Our target is a DinB-like domain-containing protein from Bacteroidota, possibly just one domain of it: MTTTQHLLHDVGLARQRYLDAVANLDEAAAQWKPAPSRWSAVDITEHLFWAEQGGILGMWKTLLGIRAGTVSYEGVGPNDGLSIEEVIRRTWQENERVPAVAAPRMGGPLAYWASALHGLQASLADFCAILQEDDLLRKAHPHPISGSMTFGQRLEFLRFHIDRHRSQVEALTLLWAAQDIHQST

We start from this 66-residue minibinder: MSLEDIDNKPLVYEFLYLRHLYFRAAKDGKPEEAAAHLAKLEKFAAAHGFPEELIYNDSDIYDQDY

The predicted pose of the binder on its target:
């Protein structure tokens, strides 16, 4: 497997782990918010969809612009040469603000957003099919939170972002279960 | 006009990153750093035709750890 195919596969594994984490939520659990300002499992899943959909489309447009000679994001940046773990350590924080383009805003059934998130693997695979291995070292457009990254770093970022939100959903599920036990007694 | 109406999505994400740096410096109580980021953001917005109102629109929703 090429490096690109390895990166794509790892995102797919994280995607499946996330989908497995939400697979058994009934409607009450899926829609539950621990407070009015906090996200439900549906909200988290919708956010993941918008964040990844926007990232794939942005990377695709950027790659085509680079090849056409109309776009460049090359230049010295603070993430240059860093592992993705170090990029995340530098740029992620608790209770981070989500830009409106990636925010949950439509709602609806968990099954819809889980299906939409599942479908993004195909779009990502088609994007990866047009990447050459040396493109992994080229800079994509800036991420709205973490800034300048290479296409390789952006593909790694997707896995970590899905895993972060899987941990959030797993914690939310435990909180819901604790509330249910109290309420039923 | 909203960010969703702007077709050049890589420019939208670049705008959002520059605005994120401004908001974070302001939130962290770093007024000189925030002013420097705002100046860069204003220059970017003017250069690419982003409406001035988008600079100050604070409609973001928090991503929260559980």
């Amino acid at each position: 497997m090429t490096t690109t195919q390895h990166l794509l596969h790892d995102v797919g594994l994280a995607r499946q782990r996330y989908l497995d984490a939400v697979a058994n939520l009934d409607e009450a659990a899926a829609q539950w918010k621990p407070a009015p300002s906090r996200w439900s499992a549906v909200d988290i899943t919708e956010h993941l969809f918008w964040a990844e959909q926007g990232g794939i489309l942005g990377m695709w447009k950027t790659l085509l612009g680079i090849r056409a000679g109309t776009v460049s994001y090359e230049g010295v940046g603070p993430n240059d040469g860093l592992s993705i773990e170090e990029v995340i350590r530098r740029t992620w924080q608790e209770n981070e603000r989500v830009p409106a383009v990636a925010a949950p805003r439509m709602g609806g059934p968990l099954a819809y957003w889980a299906s939409a998130l599942h479908g993004l693997q195909a779009s990502l695979a088609d994007f990866c099919a047009i990447l050459q291995e040396d493109d992994l070292l080229r800079k994509a457009h800036p991420h709205p939170i973490s800034g300048s990254m290479t296409f390789g770093q952006r593909l790694e970022f997707l896995r970590f972002h899905i895993d972060r939100h899987r941990s959030q959903v797993e914690a939310l599920t435990l909180l819901w279960a604790a509330q249910d036990i109290h309420q039923s007694t | 006009m909203s960010l969703e109406d702007i077709d050049n999505k890589p420019l939208v994400y670049e705008f959002l990153y520059l605005r994120h740096l401004y908001f974070r410096a302001a939130k962290d109580g770093k007024p000189e750093e925030a002013a420097a980021h705002l100046a860069k953001l204003e220059k970017f917005a003017a250069a690419h035709g982003f409406p001035e109102e988008l600079i100050y629109n604070d409609s973001d929703i928090y991503d929260q750890d559980y």

The binder meets the site in two main ways. Its first helix lies across the target's loop from His141 to Gly147, also reaching target Gly54, Gly58 and Lys61 on a neighbouring helix. Its acidic tail runs along target Arg97 to Ala100 and on to Trp39, Arg164 and Gln168. The structures and effects on binding are all computed, so take them as plausible estimates rather than measurements. Each trial changes the best design so far, which we call the reference.

Trial 1 is Tyr13Phe/Gln64Met/Tyr66Leu, and it ranks worse. In the reference, binder Tyr13 rests against target Gly54, His141 and Pro144. In the tail, Gln64 hydrogen-bonds to the backbone of target Ser37, and Tyr66 grazes target Gln168. Each change removes a polar group, but the variant cannot be placed reliably on the target, and we cannot tell which change matters.

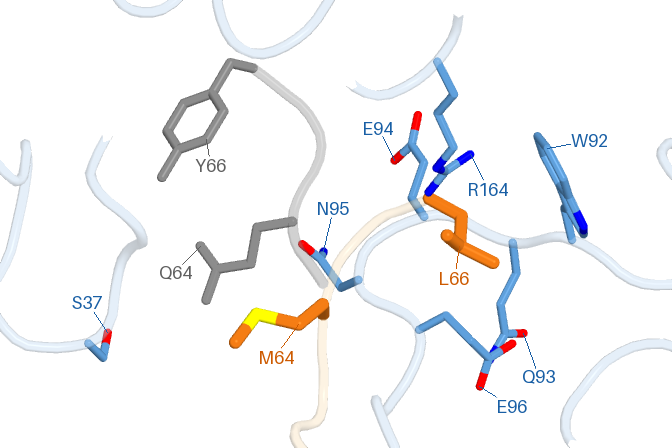
Tyr66Leu and Gln64Met are overlaid on the reference pose, old side chains gray and new ones orange, with target residues including Ser37, Glu94 and Arg164 in blue. In every panel, a dashed line is a polar contact in that particular model; the text follows the consensus of the predictions, so the two can differ.

In trial 2, Ile55Val/Ile61Leu leaves predicted binding about the same. Binder position 55, in the third helix, has no lasting contact either way. In the tail, Leu61 settles against target Arg97 and Pro99, where isoleucine only skimmed the surface. Other tail contacts appear, while binder Glu4 loses its salt bridge to target Arg105. Gains and losses may cancel, and we keep the reference.

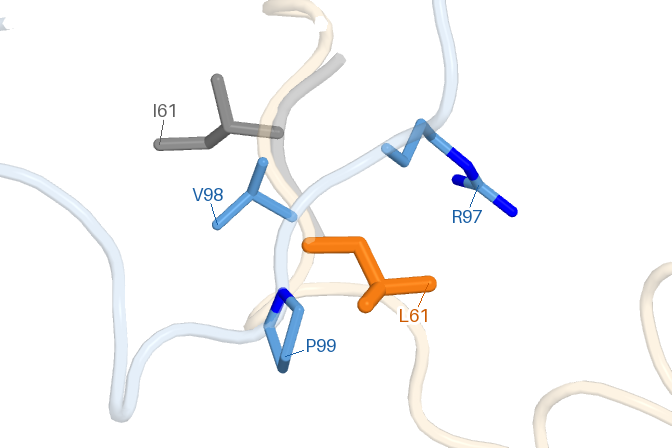
Ile61Leu appears beside target Arg97, Val98 and Pro99, with the old binder superimposed on the new pose.

Trial 3 makes one change, Tyr13Ile, and predicted affinity is lower. The binder gives up the ring that lay against target Gly54, His141 and Pro144, and no dependable binding arrangement emerges. A shorter side chain that branches near the backbone may fit this patch poorly.

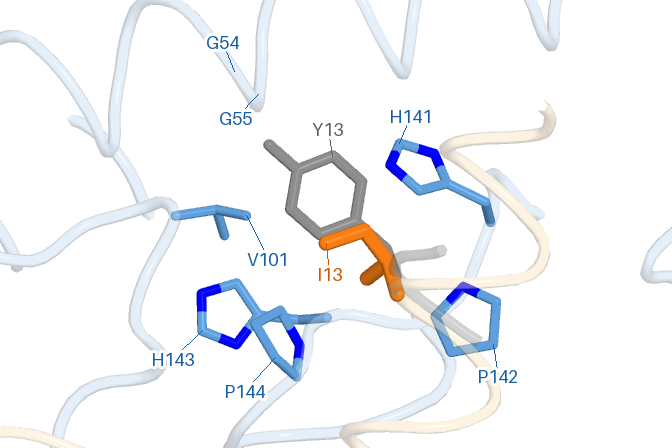
Tyr13Ile is shown with target Gly54, Val101 and His141 to Pro144.

With Leu11His/Tyr13Leu, trial 4 is predicted to bind more weakly. Binder Leu11, also in the first helix, only brushes target Tyr73, and the variant's placement is too uncertain to read new contacts. Losing Tyr13 is the natural suspect after the previous trial, although the histidine could contribute.

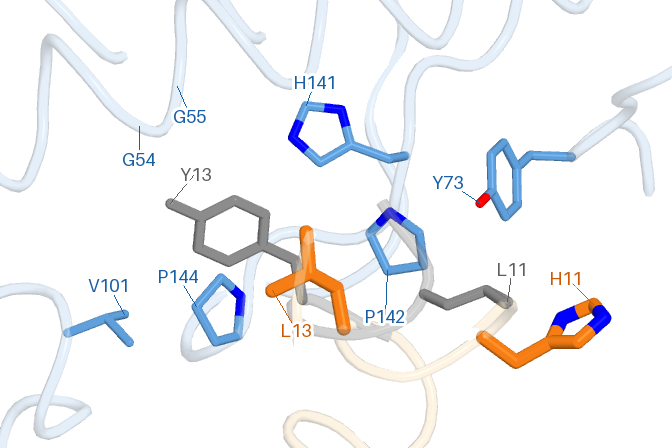
Leu11His and Tyr13Leu are drawn with target Gly54, Tyr73, His141 and Pro144.

Trial 5, His20Asn, is predicted to diminish binding. Binder His20 sits further along the first helix, against target Ile145. Asparagine is polar too, but may lack the reach or shape of the ring. With no trustworthy pose for the variant, that remains an inference. The starting design is still our reference.

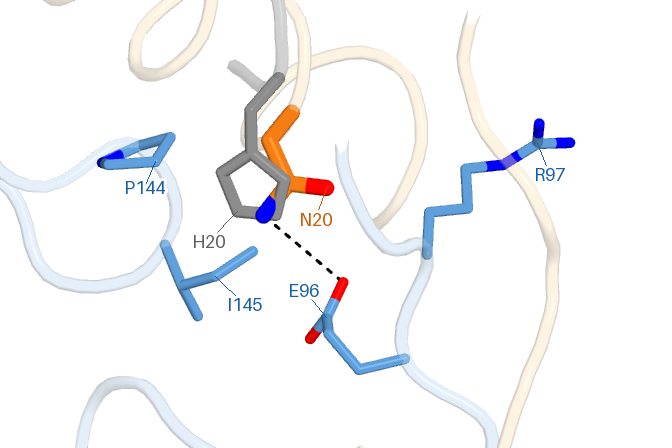
His20Asn is seen among target Glu96, Arg97, Pro144 and Ile145.

Trial 6 brings Ile6Tyr/Lys9Leu/Tyr22Trp, and it ranks far better. Binder Lys9 hardly reached target Lys61, whereas Leu9 nestles against target Gly54 and Leu57. Glycine leaves a helix surface exposed, and a nonpolar side chain plausibly covers it well. In the binder's opening loop, position 6 gains a backbone hydrogen bond to target Lys61 as binder Asp7 loses its own. Position 22 makes no steady contact before or after. We cannot divide the credit, and all three changes enter the reference.

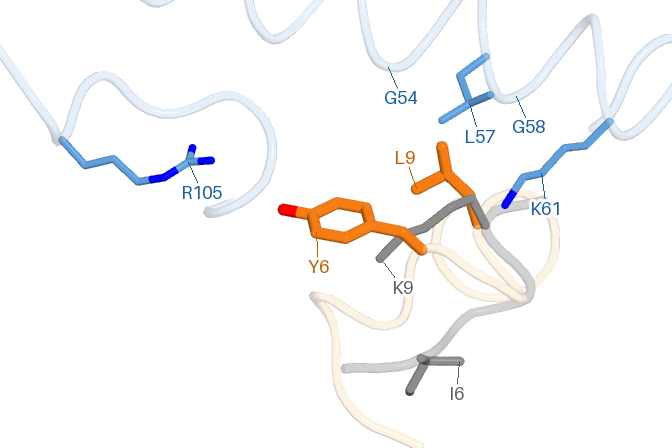
Lys9Leu and Ile6Tyr are pictured with target Gly54, Leu57, Gly58, Lys61 and Arg105.

For trial 7 the change is Leu16Glu, and predicted binding is stronger. Both side chains lie against target Pro99 from the first helix, so the direct contact does not explain the gain. A carboxylate may suit the neighbourhood of target Arg97, though no salt bridge appears. Further away, binder Tyr62 and Gln64 pick up contacts with target Asn95. We carry Glu16 forward.

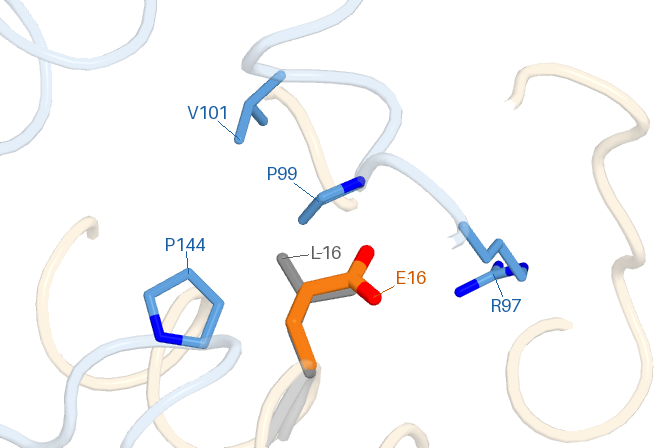
Leu16Glu is displayed alongside target Arg97, Pro99, Val101 and Pro144.

Trial 8 combines Leu9Trp/Glu16Leu, and predicted affinity is much lower. Binder Trp9 leans on target Lys61 and Val101, abandoning the Gly54 and Leu57 patch that leucine covered. Binder Leu16 touches target Pro99 and Pro144, but undoes the previous change, and binder Tyr62 loses contact with target Asn95 and Glu96. Either change could be costly.

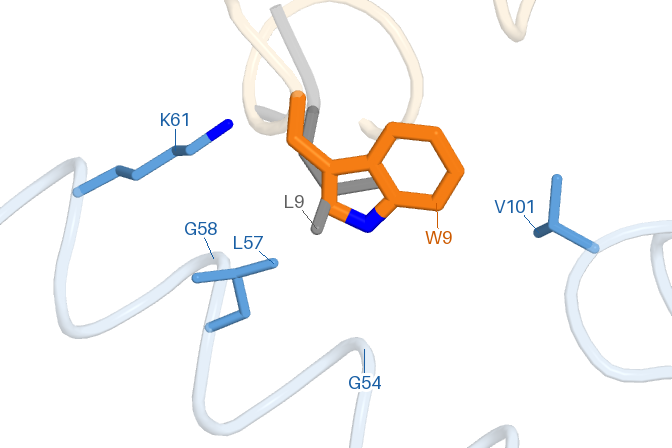
Leu9Trp is shown with target Gly54, Leu57, Lys61 and Val101.

Trial 9 takes Leu9Trp alone, which ranks worse. Here the tryptophan merely grazes target Lys61, and the packing against target Gly54 and Leu57 is gone. The large ring probably fits less well than leucine. The drop is smaller than in trial 8, consistent with binder Glu16 being worth keeping.

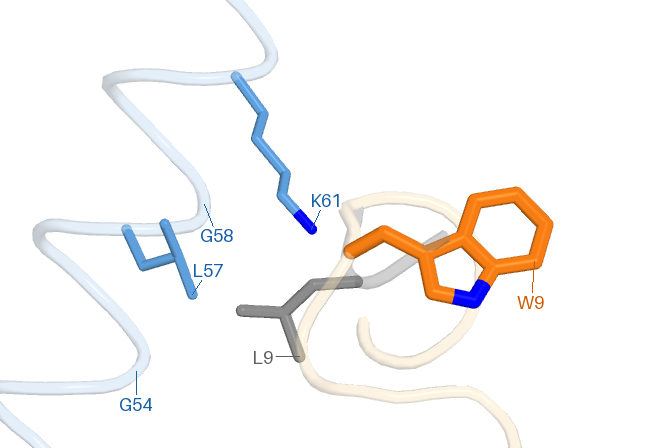
Leu9Trp appears by target Gly54, Leu57, Gly58 and Lys61.

In trial 10, Leu3Ile/Asp63Asn is predicted to bind more weakly. Binder position 3 stays on the fringe of the interface. Tail residue Asp63, however, is by now well connected: a salt bridge to target Arg164, a hydrogen bond to Gln168, and backbone pairing with Asn95 and Glu96. Asn63 keeps only the packing against target Trp39. Since the two side chains are so alike in shape, the lost charge is the likely cause, though it is not tested alone.

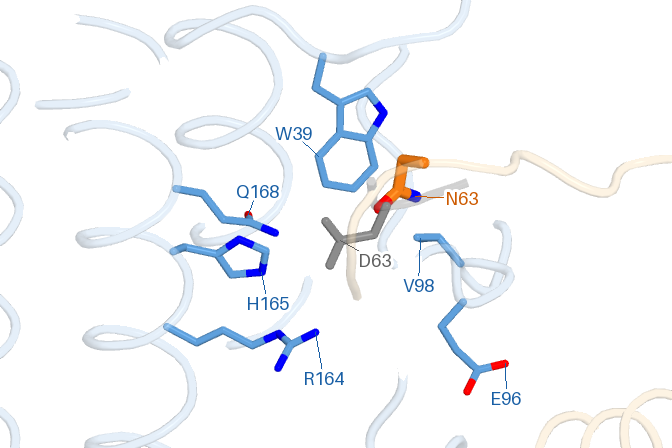
Asp63Asn is drawn with target Trp39, Glu96, Arg164 and Gln168.

Trial 11 is Tyr13Phe/His20Asp/Tyr66Leu, and predicted binding is weaker. Binder Phe13 keeps the tyrosine's contacts. Asp20 gives up target Ile145 for a salt bridge to target Arg97, but also sits near the like charge of target Glu96. At the tail's tip, Leu66 holds target Ala171 and Leu172, while losing Pro34, Arg38, Gln168 and a hydrogen bond to the Trp39 backbone. The contacts point toward binder positions 20 and 66 without separating them.

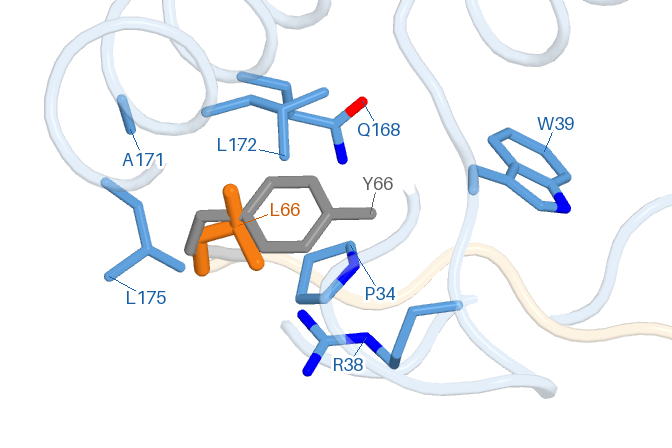
Tyr66Leu is seen with target Pro34, Arg38, Trp39, Gln168, Ala171 and Leu172.

Trial 12, Tyr13Glu, ranks about level with the reference. Binder Glu13 loses target Gly54 and Val101 but still lies against His141 and Pro144, adding a hydrogen bond to His141 and a salt bridge to target Arg154. Polar contacts seem to make up for the lost packing, so a ring is not essential in this background. The reference retains Tyr13.

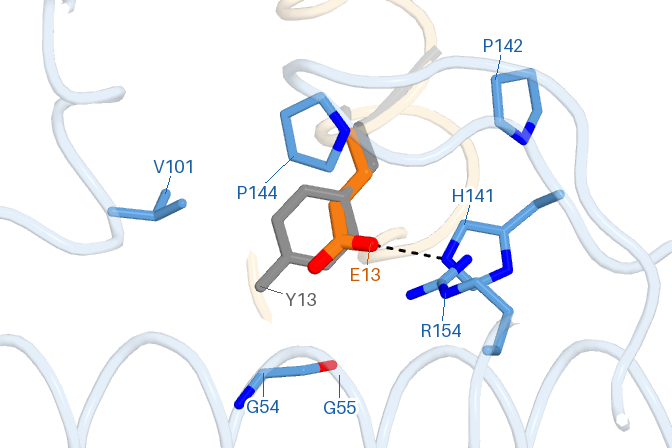
Tyr13Glu is pictured among target Gly54, Val101, His141, Pro144 and Arg154.

With Tyr13Asn/Glu16Tyr in trial 13, predicted affinity is far lower. Binder Asn13 meets target His141 and Pro144 much as glutamate did, but has neither the salt bridge nor tyrosine's wider packing. Tyr16 touches target Val101 as well as Pro99, while several tail contacts disappear. Uncompensated packing loss at 13 and removal of the acid at 16 are both plausible costs.

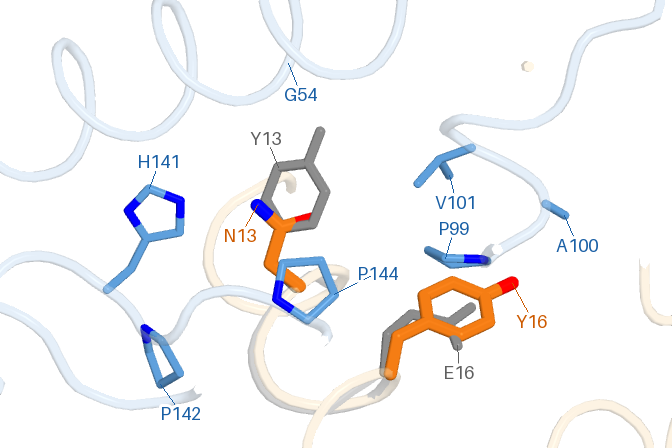
Tyr13Asn and Glu16Tyr are shown with target Gly54, Pro99, Val101, His141 and Pro144.

Trial 14 introduces Phe23Tyr/Ile61Glu, which is predicted to boost binding. Either ring at position 23 of the binder's first helix rests on target Arg97. In the tail, Glu61 preserves the backbone pairing with target Val98 and the contact with Ala103, and adds a hydrogen bond to target Trp39, whose ring NH suits a carboxylate. Binder Arg24, Asp58 and Ser59 gain contacts too. The bond to Trp39 is an appealing explanation, but the changes come as a pair, and both join the reference.

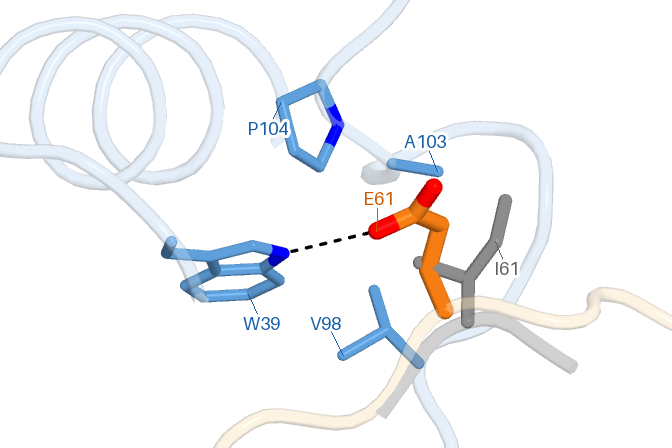
Ile61Glu appears with target Trp39, Val98, Ala103 and Pro104.

In trial 15, His20Met is predicted to bind far more weakly. Methionine still touches target Ile145 but loses histidine's hydrogen bond to that residue's backbone. The contacts just gained by binder Arg24, Asp58 and Ser59 also vanish. Taken with the asparagine and aspartate variants, this suggests that the position needs packing and a well-placed hydrogen bond together.

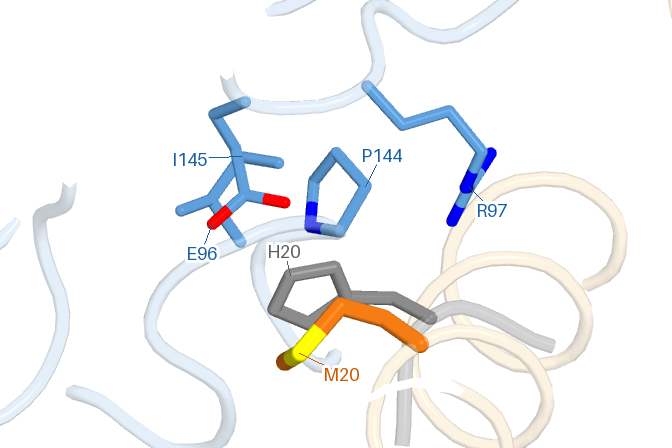
His20Met is drawn beside target Glu96, Arg97, Pro144 and Ile145.

Trial 16, Tyr17Asp/Arg24Lys, ranks far worse. In the reference's first helix, Tyr17 spreads over target Pro142, Pro144, Ile145 and Gly147. Binder Arg24 hydrogen-bonds to target Gln93 and the Thr91 backbone, and forms a salt bridge with Glu96. A small acid is probably a poor cover for that nonpolar loop, and lysine keeps arginine's charge without its spread of hydrogen-bond donors. The variant has no reliable pose in which to check either idea.

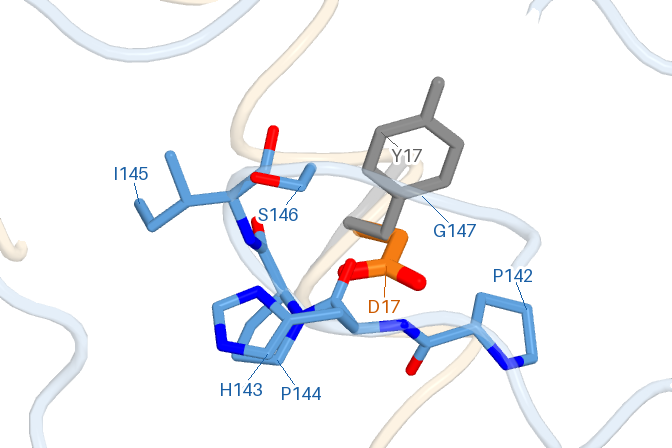
Tyr17Asp is overlaid on the reference pose, next to target Pro142 through Gly147.

Trial 17 makes the changes Leu9Trp/Tyr23Arg/Ser59Glu, and predicted binding is much weaker. Where binder Leu9 touched target Leu57 and Gly58, Trp9 contacts Gly54, Leu57 and Val101 and hydrogen-bonds to the Gly54 backbone. However, binder Arg23 puts a positive charge against target Arg97, and Glu59 loses serine's hold on target Val98 and Ala100. The salt bridge from binder Asp58 to target Arg97 goes too, as does binder Tyr6's bond to target Lys61. All three changes may contribute, since tryptophan alone already ranked worse.

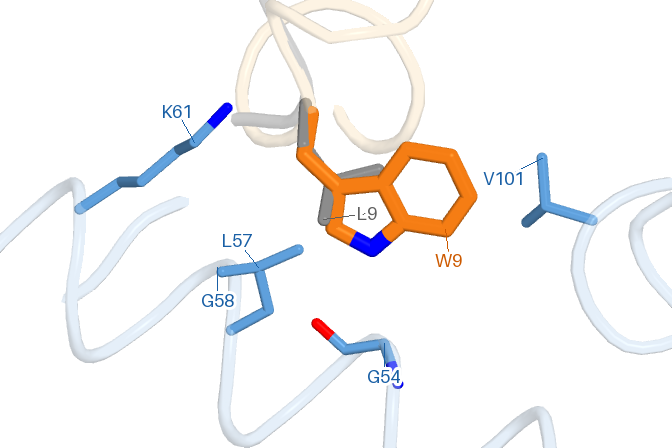
Leu9Trp is displayed with target Gly54, Leu57, Gly58, Lys61 and Val101.

The best design is therefore the one from trial 14, carrying Ile6Tyr/Lys9Leu/Leu16Glu/Tyr22Trp/Phe23Tyr/Ile61Glu. It ranks far better than the start, and its interface is predicted with confidence. Here is its sequence: MSLEDYDNLPLVYEFEYLRHLWYRAAKDGKPEEAAAHLAKLEKFAAAHGFPEELIYNDSDEYDQDY

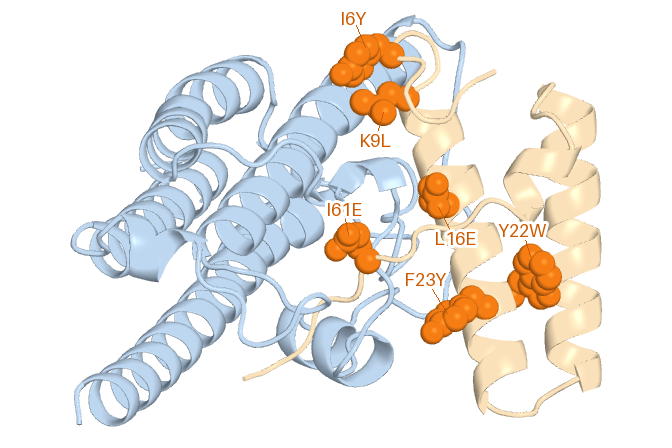
The whole final complex has the target in pale blue and the binder in pale orange, with side chains that differ from the start as orange spheres.

So what does this target want? Along the binder's first helix, the predictions favor leucine at 9 against target Leu57, and histidine at 20 to both touch and hydrogen-bond target Ile145. At 13 they accept tyrosine for broad packing, or glutamate reaching target Arg154. At 16 they prefer glutamate to leucine, for reasons the contacts leave open. They also support binder Tyr17 over the target's proline-rich loop, an aromatic ring at 23 beside target Arg97, and Arg24 near target Glu96, though that evidence comes from combined changes.

In the tail, the predictions favor Ser59 by the target's Val98 backbone, Glu61 by target Trp39, Asp63 by target Arg164, and Tyr66 spanning target Trp39 and Leu172, again judged from combined changes. The choices they discourage on the binder are tryptophan at 9, a branched aliphatic residue at 13, any of the tested replacements for His20 and, more tentatively, a neutral residue at 63 or a positive charge at 23 facing target Arg97.